A tryptophan near the C terminus marks this site on an archaeal DUF4258 domain-containing protein. It lies in a basic loop that follows a set of strands bearing aromatic and charged side chains. The binder is a helical minibinder of 94 residues. All structures and effects described here come from computational modelling, and none has been confirmed by experiment.

Target sequence: MIIVVIISEHAKEQLVKSGITENEVIEAIKNCEIIFEEIDPRFGTKKYSKLPLGTKSLIVVWFINKNNEEEVITAYWRRNRKWEK

Starting binder sequence: GLSARDIAEVRRFIRENFPDLDPQAQDIMLDAIAEALLEARRLGGRVSNAEKTRIANRIFRKNLREDGPTYSADVREDLRRRFERAAAKFFASQ

Initially, the binder's Leu2, Ile7, Leu30, Ala34 and Leu38 gather around target Trp83. Binder Asp27, Asp31, Glu66 and Asp67 face target Arg78, Arg79 and Arg81, while binder Arg11, Arg15, Pro23 and Gln24 meet the strands. Every mutation is in the binder, and each step is compared with the current lead, beginning with the starting design.

For the p.Arg15Lys/p.Ala34Leu variant, the predicted strength of binding grows. Lys15, in helix 1, keeps the salt bridge to target Glu38 but lies near the like-charged Lys46. Leu34, in helix 2, offers target Trp83 more nonpolar surface, and binder Asp31 gains a hydrogen bond to that tryptophan. A better fit around the ring is plausible, although neither mutation is tested alone. Both are carried forward.

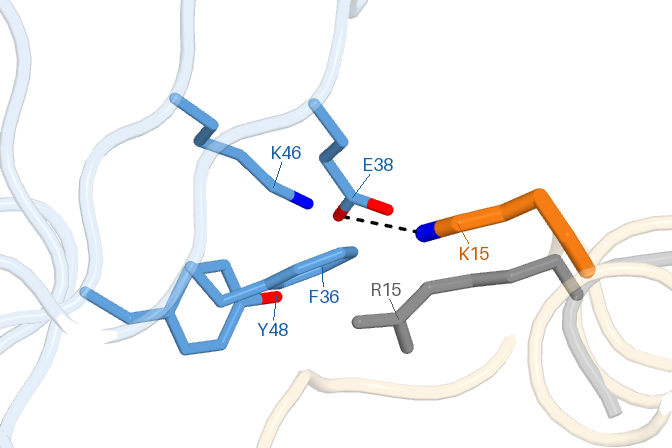
The p.Arg15Lys site with target Phe36, Glu38, Lys46 and Tyr48; close-ups show old side chains in gray, new ones in orange and target residues in blue. These views use one predicted model apiece and draw its polar contacts as dashes; the text counts only contacts that most of the models share.

With p.Gln26Tyr, the binder likely ranks alongside the current lead. This helix 2 glutamine only grazes target Glu38 and Tyr48, and tyrosine merely brushes Phe36, so the position appears peripheral. The mutation is not kept.

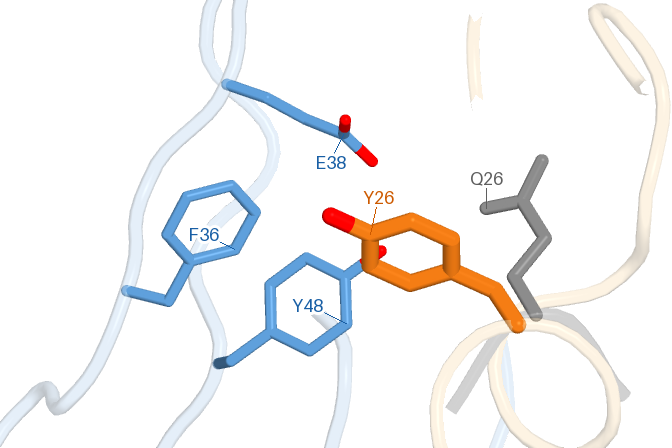
The p.Gln26Tyr site with target Phe36, Glu38 and Tyr48.

The p.Asp27Ala mutation leaves the modelled hold on the target far looser. Asp27, in helix 2, hydrogen bonds to target Tyr76 and forms salt bridges with Arg78 and Arg81. Alanine can do neither, and the binder can no longer be placed reliably, suggesting that this carboxylate is an anchor. Asp27 stays.

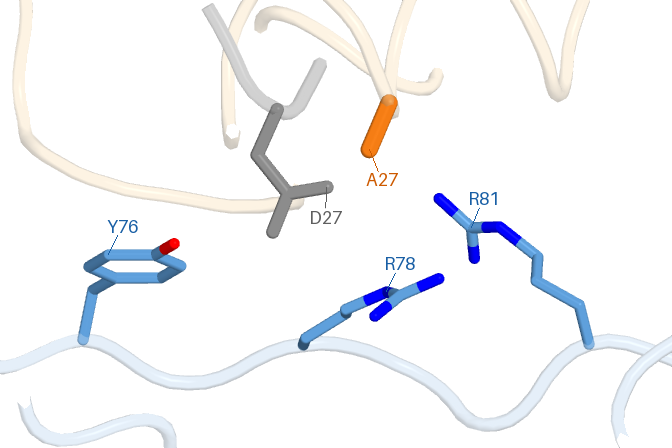
The p.Asp27Ala site with target Tyr76, Arg78 and Arg81.

Under p.Lys15Tyr/p.Gln24Leu, predicted target engagement is greatly reduced. Tyr15 rests against target Phe36 and Glu38 but gives up the salt bridge, while Leu24 touches Tyr76 as glutamine does. The missing charge pair is a possible cause, though the mutations are not separated. Both are dropped.

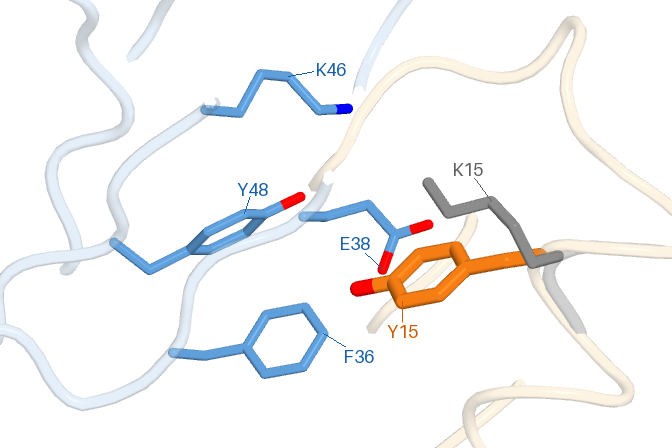
The p.Lys15Tyr site with target Phe36, Glu38, Lys46 and Tyr48.

The model suggests that p.Arg11Lys/p.Glu66Asp leaves affinity lower than before. Arg11, in helix 1, lies against target Phe36, a contact that lysine does not sustain. Asp66, in helix 3, preserves the salt bridge to target Arg79. Arginine's flat guanidinium group may suit the aromatic ring better, but the shorter acid could also contribute. Neither is retained.

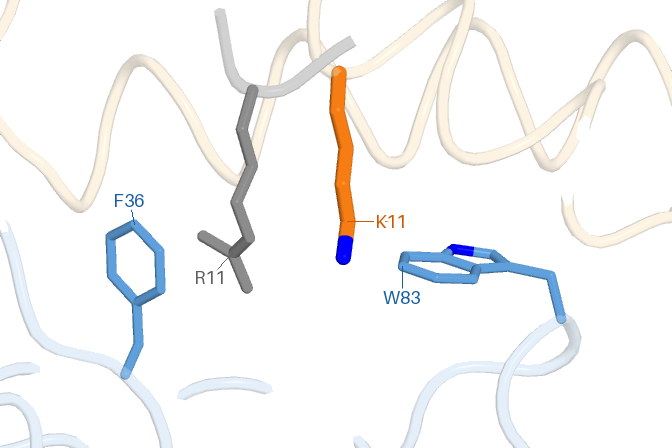
The p.Arg11Lys site with target Phe36 and Trp83.

The binder with p.Lys15Arg/p.Pro23Asp should bind more avidly than the current lead. The restored Arg15 pairs with target Glu38 and hydrogen bonds to Tyr48. In helix 2, Asp23 keeps proline's contacts with target Val61 and Thr74, adding a salt bridge to Lys46 and a hydrogen bond to Tyr48. Together these polar interactions seem to outweigh the nearness of Asp23 to the acidic Glu38. Both mutations enter the lead.

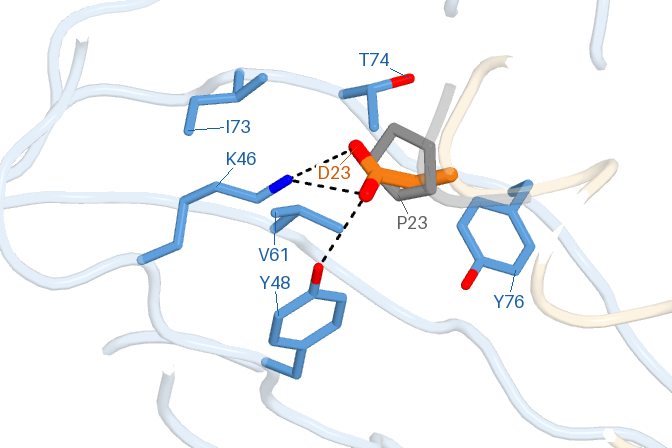
The p.Pro23Asp site with target Lys46, Tyr48, Val61 and Thr74.

For p.Asp31Asn/p.Leu34Phe, computed binding strength shrinks sharply. Asn31 hydrogen bonds to target Arg81 but lacks aspartate's salt bridges to Arg79 and Arg81 and its hydrogen bond to Trp83. Phe34 still meets Trp83, while binder Leu30 loses touch with it. Lost charge, added bulk or both may be responsible, and the pair is discarded.

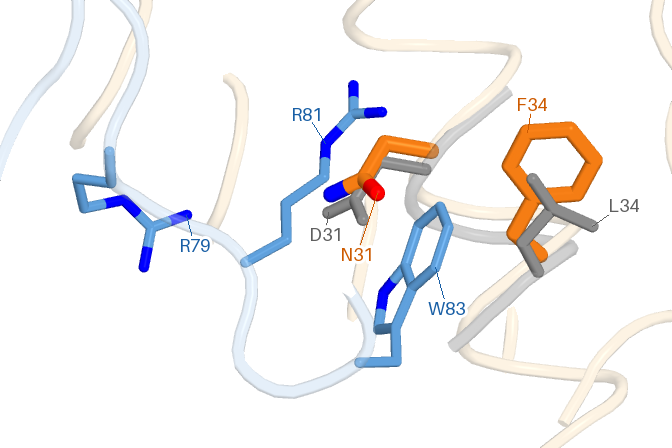
The p.Asp31Asn/p.Leu34Phe sites with target Arg79, Arg81 and Trp83.

With p.Leu2Ile/p.Glu35Phe, the binder likely ranks far below the current lead. Ile2, in the N-terminal loop, keeps leucine's contact with target Trp83. In helix 2, Glu35 pairs with target Arg79 and leans on Lys82, whereas phenylalanine only skims Trp83. An acid probably suits these basic surroundings better, though its effect is not isolated. The lead is unchanged.

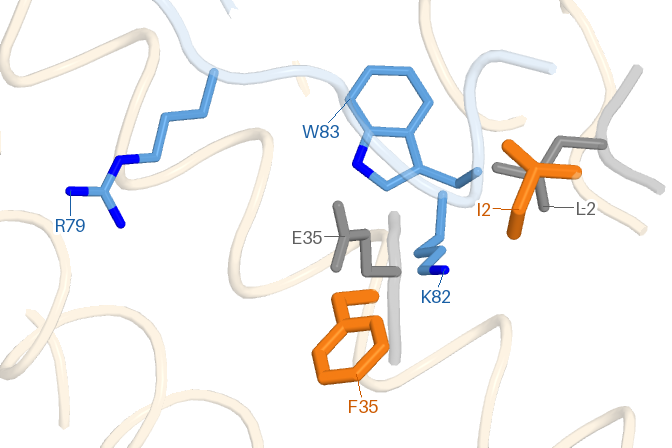
The p.Leu2Ile/p.Glu35Phe sites with target Arg79, Lys82 and Trp83.

The p.Gln24Trp/p.Asp67Tyr pair leaves the predicted grip much looser. Trp24 remains against target Tyr76. Tyr67, in helix 3, spreads over target Trp77, Arg78 and Arg79 but forfeits the salt bridges to Arg79 and Arg81. Aromatic contact may be a poor substitute for charge here, though Trp24 could share the cost. Both are set aside.

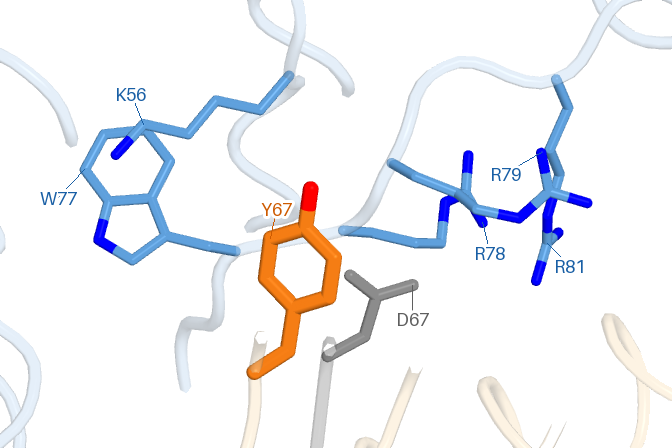
The p.Asp67Tyr site with target Trp77, Arg78, Arg79 and Arg81.

Modelled engagement is strongly reduced by p.Asp23Ala/p.Leu38Ala. Ala23 touches target Tyr76 but has no polar group for Lys46 or Tyr48, and Ala38, in helix 2, no longer reaches target Lys82. Either truncation could explain the decline, and neither is kept.

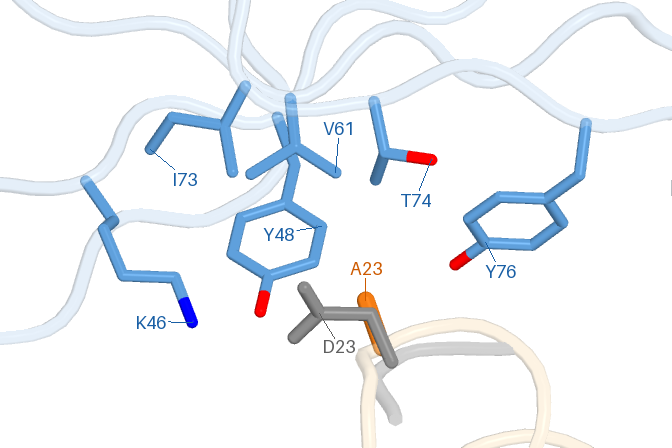
The p.Asp23Ala site with target Lys46, Tyr48, Val61, Thr74 and Tyr76.

The model suggests that p.Asp67Glu leaves affinity higher than before. Glutamate retains the salt bridges to target Arg79 and Arg81, lies along Arg78 and hydrogen bonds to the Arg79 backbone. Binder Thr70 also comes to touch target Ser18. The extra methylene apparently lets the same charge reach a better position, and Glu67 joins the lead.

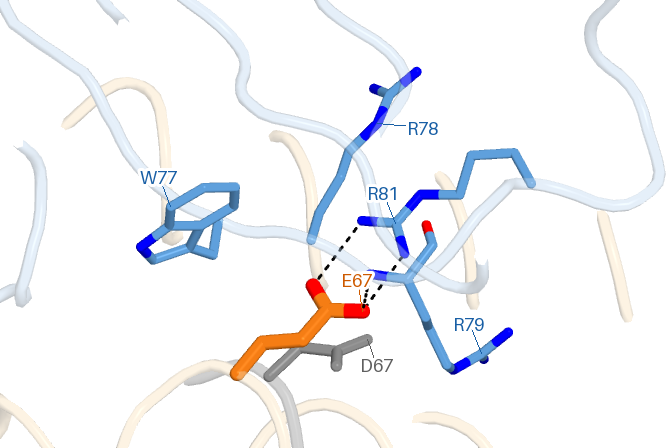
The p.Asp67Glu site with target Trp77, Arg78, Arg79 and Arg81.

The p.Leu34Ile/p.Glu35Phe binder should bind far less avidly than the current lead. The contacts of Leu34 with target Trp83 and of Glu35 with Lys82 vanish, and neither replacement finds a stable partner. The binder shifts on the target, and its Asp27 loses the salt bridge to Arg81. Isoleucine's branching may fit poorly, but Phe35 also appears in an earlier unfavorable pair. Both are dropped.

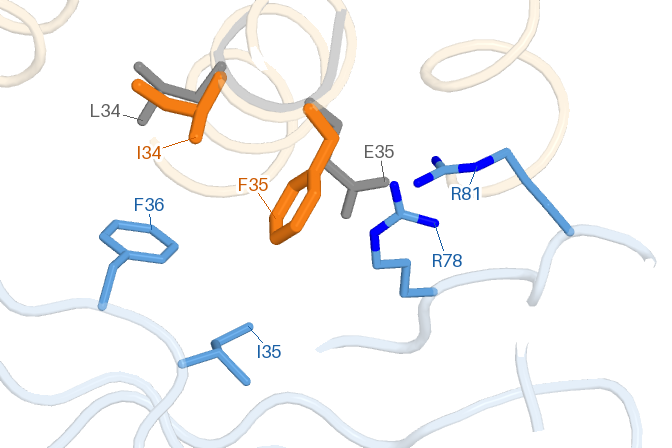
The p.Leu34Ile/p.Glu35Phe sites, with the old binder laid onto the new pose, near target Ile35, Phe36, Arg78 and Arg81.

For p.Leu38Tyr, the predicted strength of binding falls steeply. Tyrosine keeps leucine's contact with target Lys82 and also reaches Trp83, but binder Ile7, Leu30 and Asp31 lose their interactions with that tryptophan. The larger ring seems to disturb the existing pocket, so Leu38 stays.

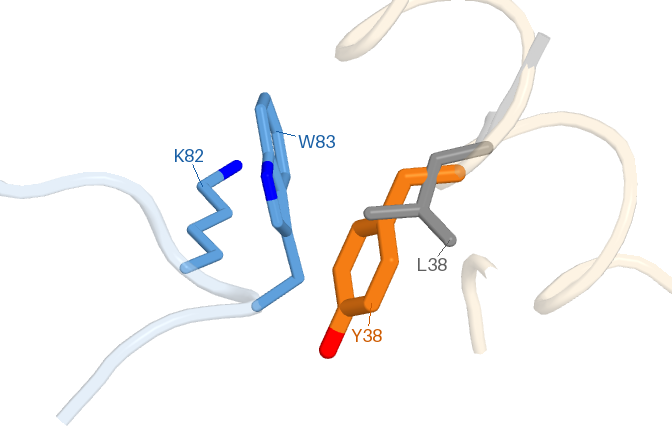
The p.Leu38Tyr site with target Lys82 and Trp83.

With p.Asp23Asn/p.Asp31Glu, the binder likely ranks far beneath the current lead. Asn23 hydrogen bonds to target Lys46 and Tyr48 but cannot form a salt bridge. Glu31 still pairs with target Arg81, yet loses the Arg79 salt bridge and the Trp83 hydrogen bond. Charge at 23, length at 31 or both may matter, and the aspartates remain.

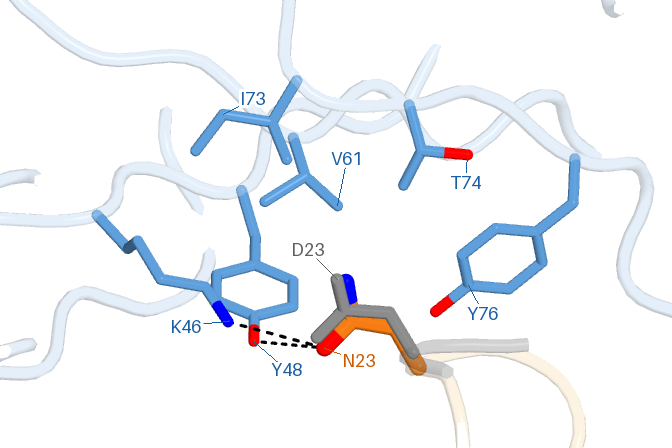
The p.Asp23Asn site with target Lys46, Tyr48 and Tyr76.

The p.Leu30Lys mutation leaves the computed hold far looser. Leu30, in helix 2, sits against target Trp83, whereas lysine makes no lasting contact. Binder Asp27 also loses its Arg81 salt bridge, and Asp31 its Trp83 hydrogen bond. A positive charge probably suits neither the nonpolar pocket nor the basic loop beside it. Leucine is retained.

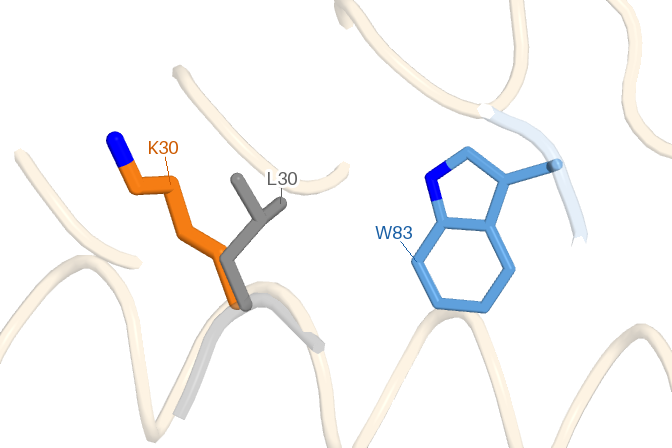
The p.Leu30Lys site with target Trp83.

Under p.Asp27Arg, predicted engagement is greatly diminished. Arginine lies against target Tyr76 and Arg78, but aspartate's hydrogen bond and salt bridges are gone, and a like charge now faces Arg78. Taken with the alanine variant, this suggests that occupying the space cannot replace the carboxylate. The mutation is discarded.

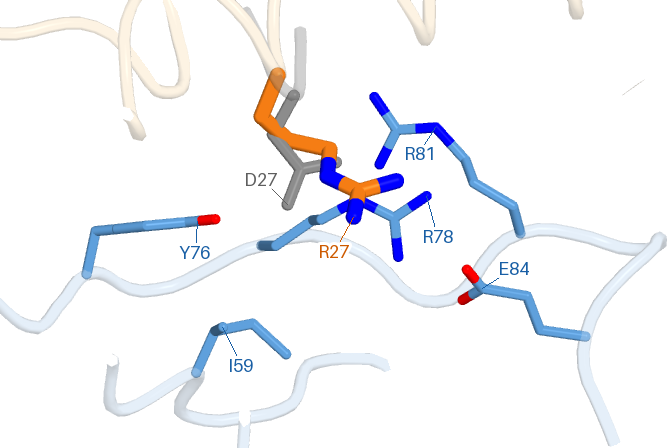
The p.Asp27Arg site with target Tyr76, Arg78 and Arg81.

The model suggests that p.Ile59Phe/p.Glu67Ser leaves affinity much lower than before. Binder position 59, in helix 3, has no persistent target contact with either residue. Short, neutral Ser67 loses all of glutamate's interactions with target Arg78, Arg79 and Arg81. This is the more evident cause, although Phe59 could alter the binder's own packing. Neither is adopted.

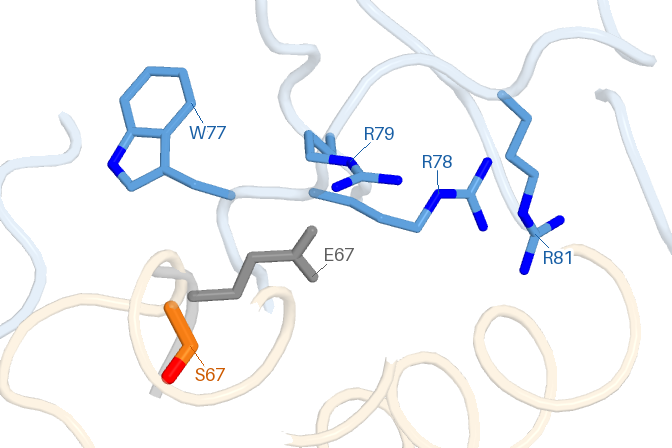
The p.Glu67Ser site with target Trp77, Arg78, Arg79 and Arg81.

The best design overall carries p.Pro23Asp/p.Ala34Leu/p.Asp67Glu, with position 15 back at arginine. It is predicted to bind far better than the starting design, through a confidently modelled interface.

Final binder sequence: GLSARDIAEVRRFIRENFPDLDDQAQDIMLDAILEALLEARRLGGRVSNAEKTRIANRIFRKNLREEGPTYSADVREDLRRRFERAAAKFFASQ

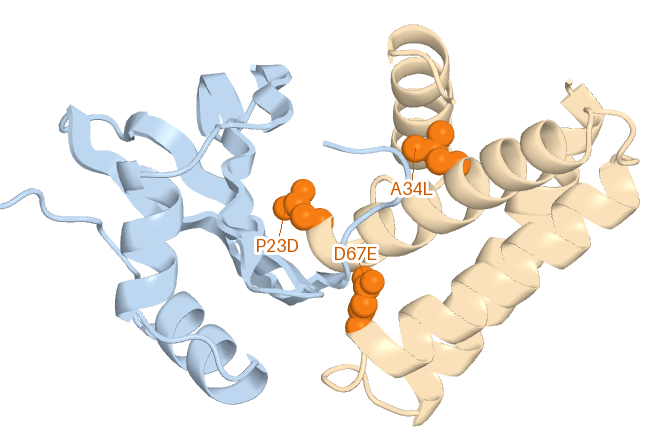
The final complex, with the target in pale blue, the binder in pale orange and side chains that differ from the start as orange spheres.

The predictions favor a binder that meets target Arg78, Arg79 and Arg81 with acids of suitable length: aspartate at 27 and glutamate at 67, supported by Asp31 and Glu66. Around target Trp83 they favor aliphatic side chains at binder positions 2, 7, 30 and 34, notably leucine at 30 and 34, with Glu35 and Leu38 beside target Lys82. On the strands, they favor binder Arg11 against Phe36, Arg15 paired with Glu38, and Asp23 engaging Lys46 and Tyr48, although these preferences rest on paired mutations. They argue against neutralizing or reversing the interface acids, placing a positive charge at 30, or crowding target Trp83 with aromatic rings.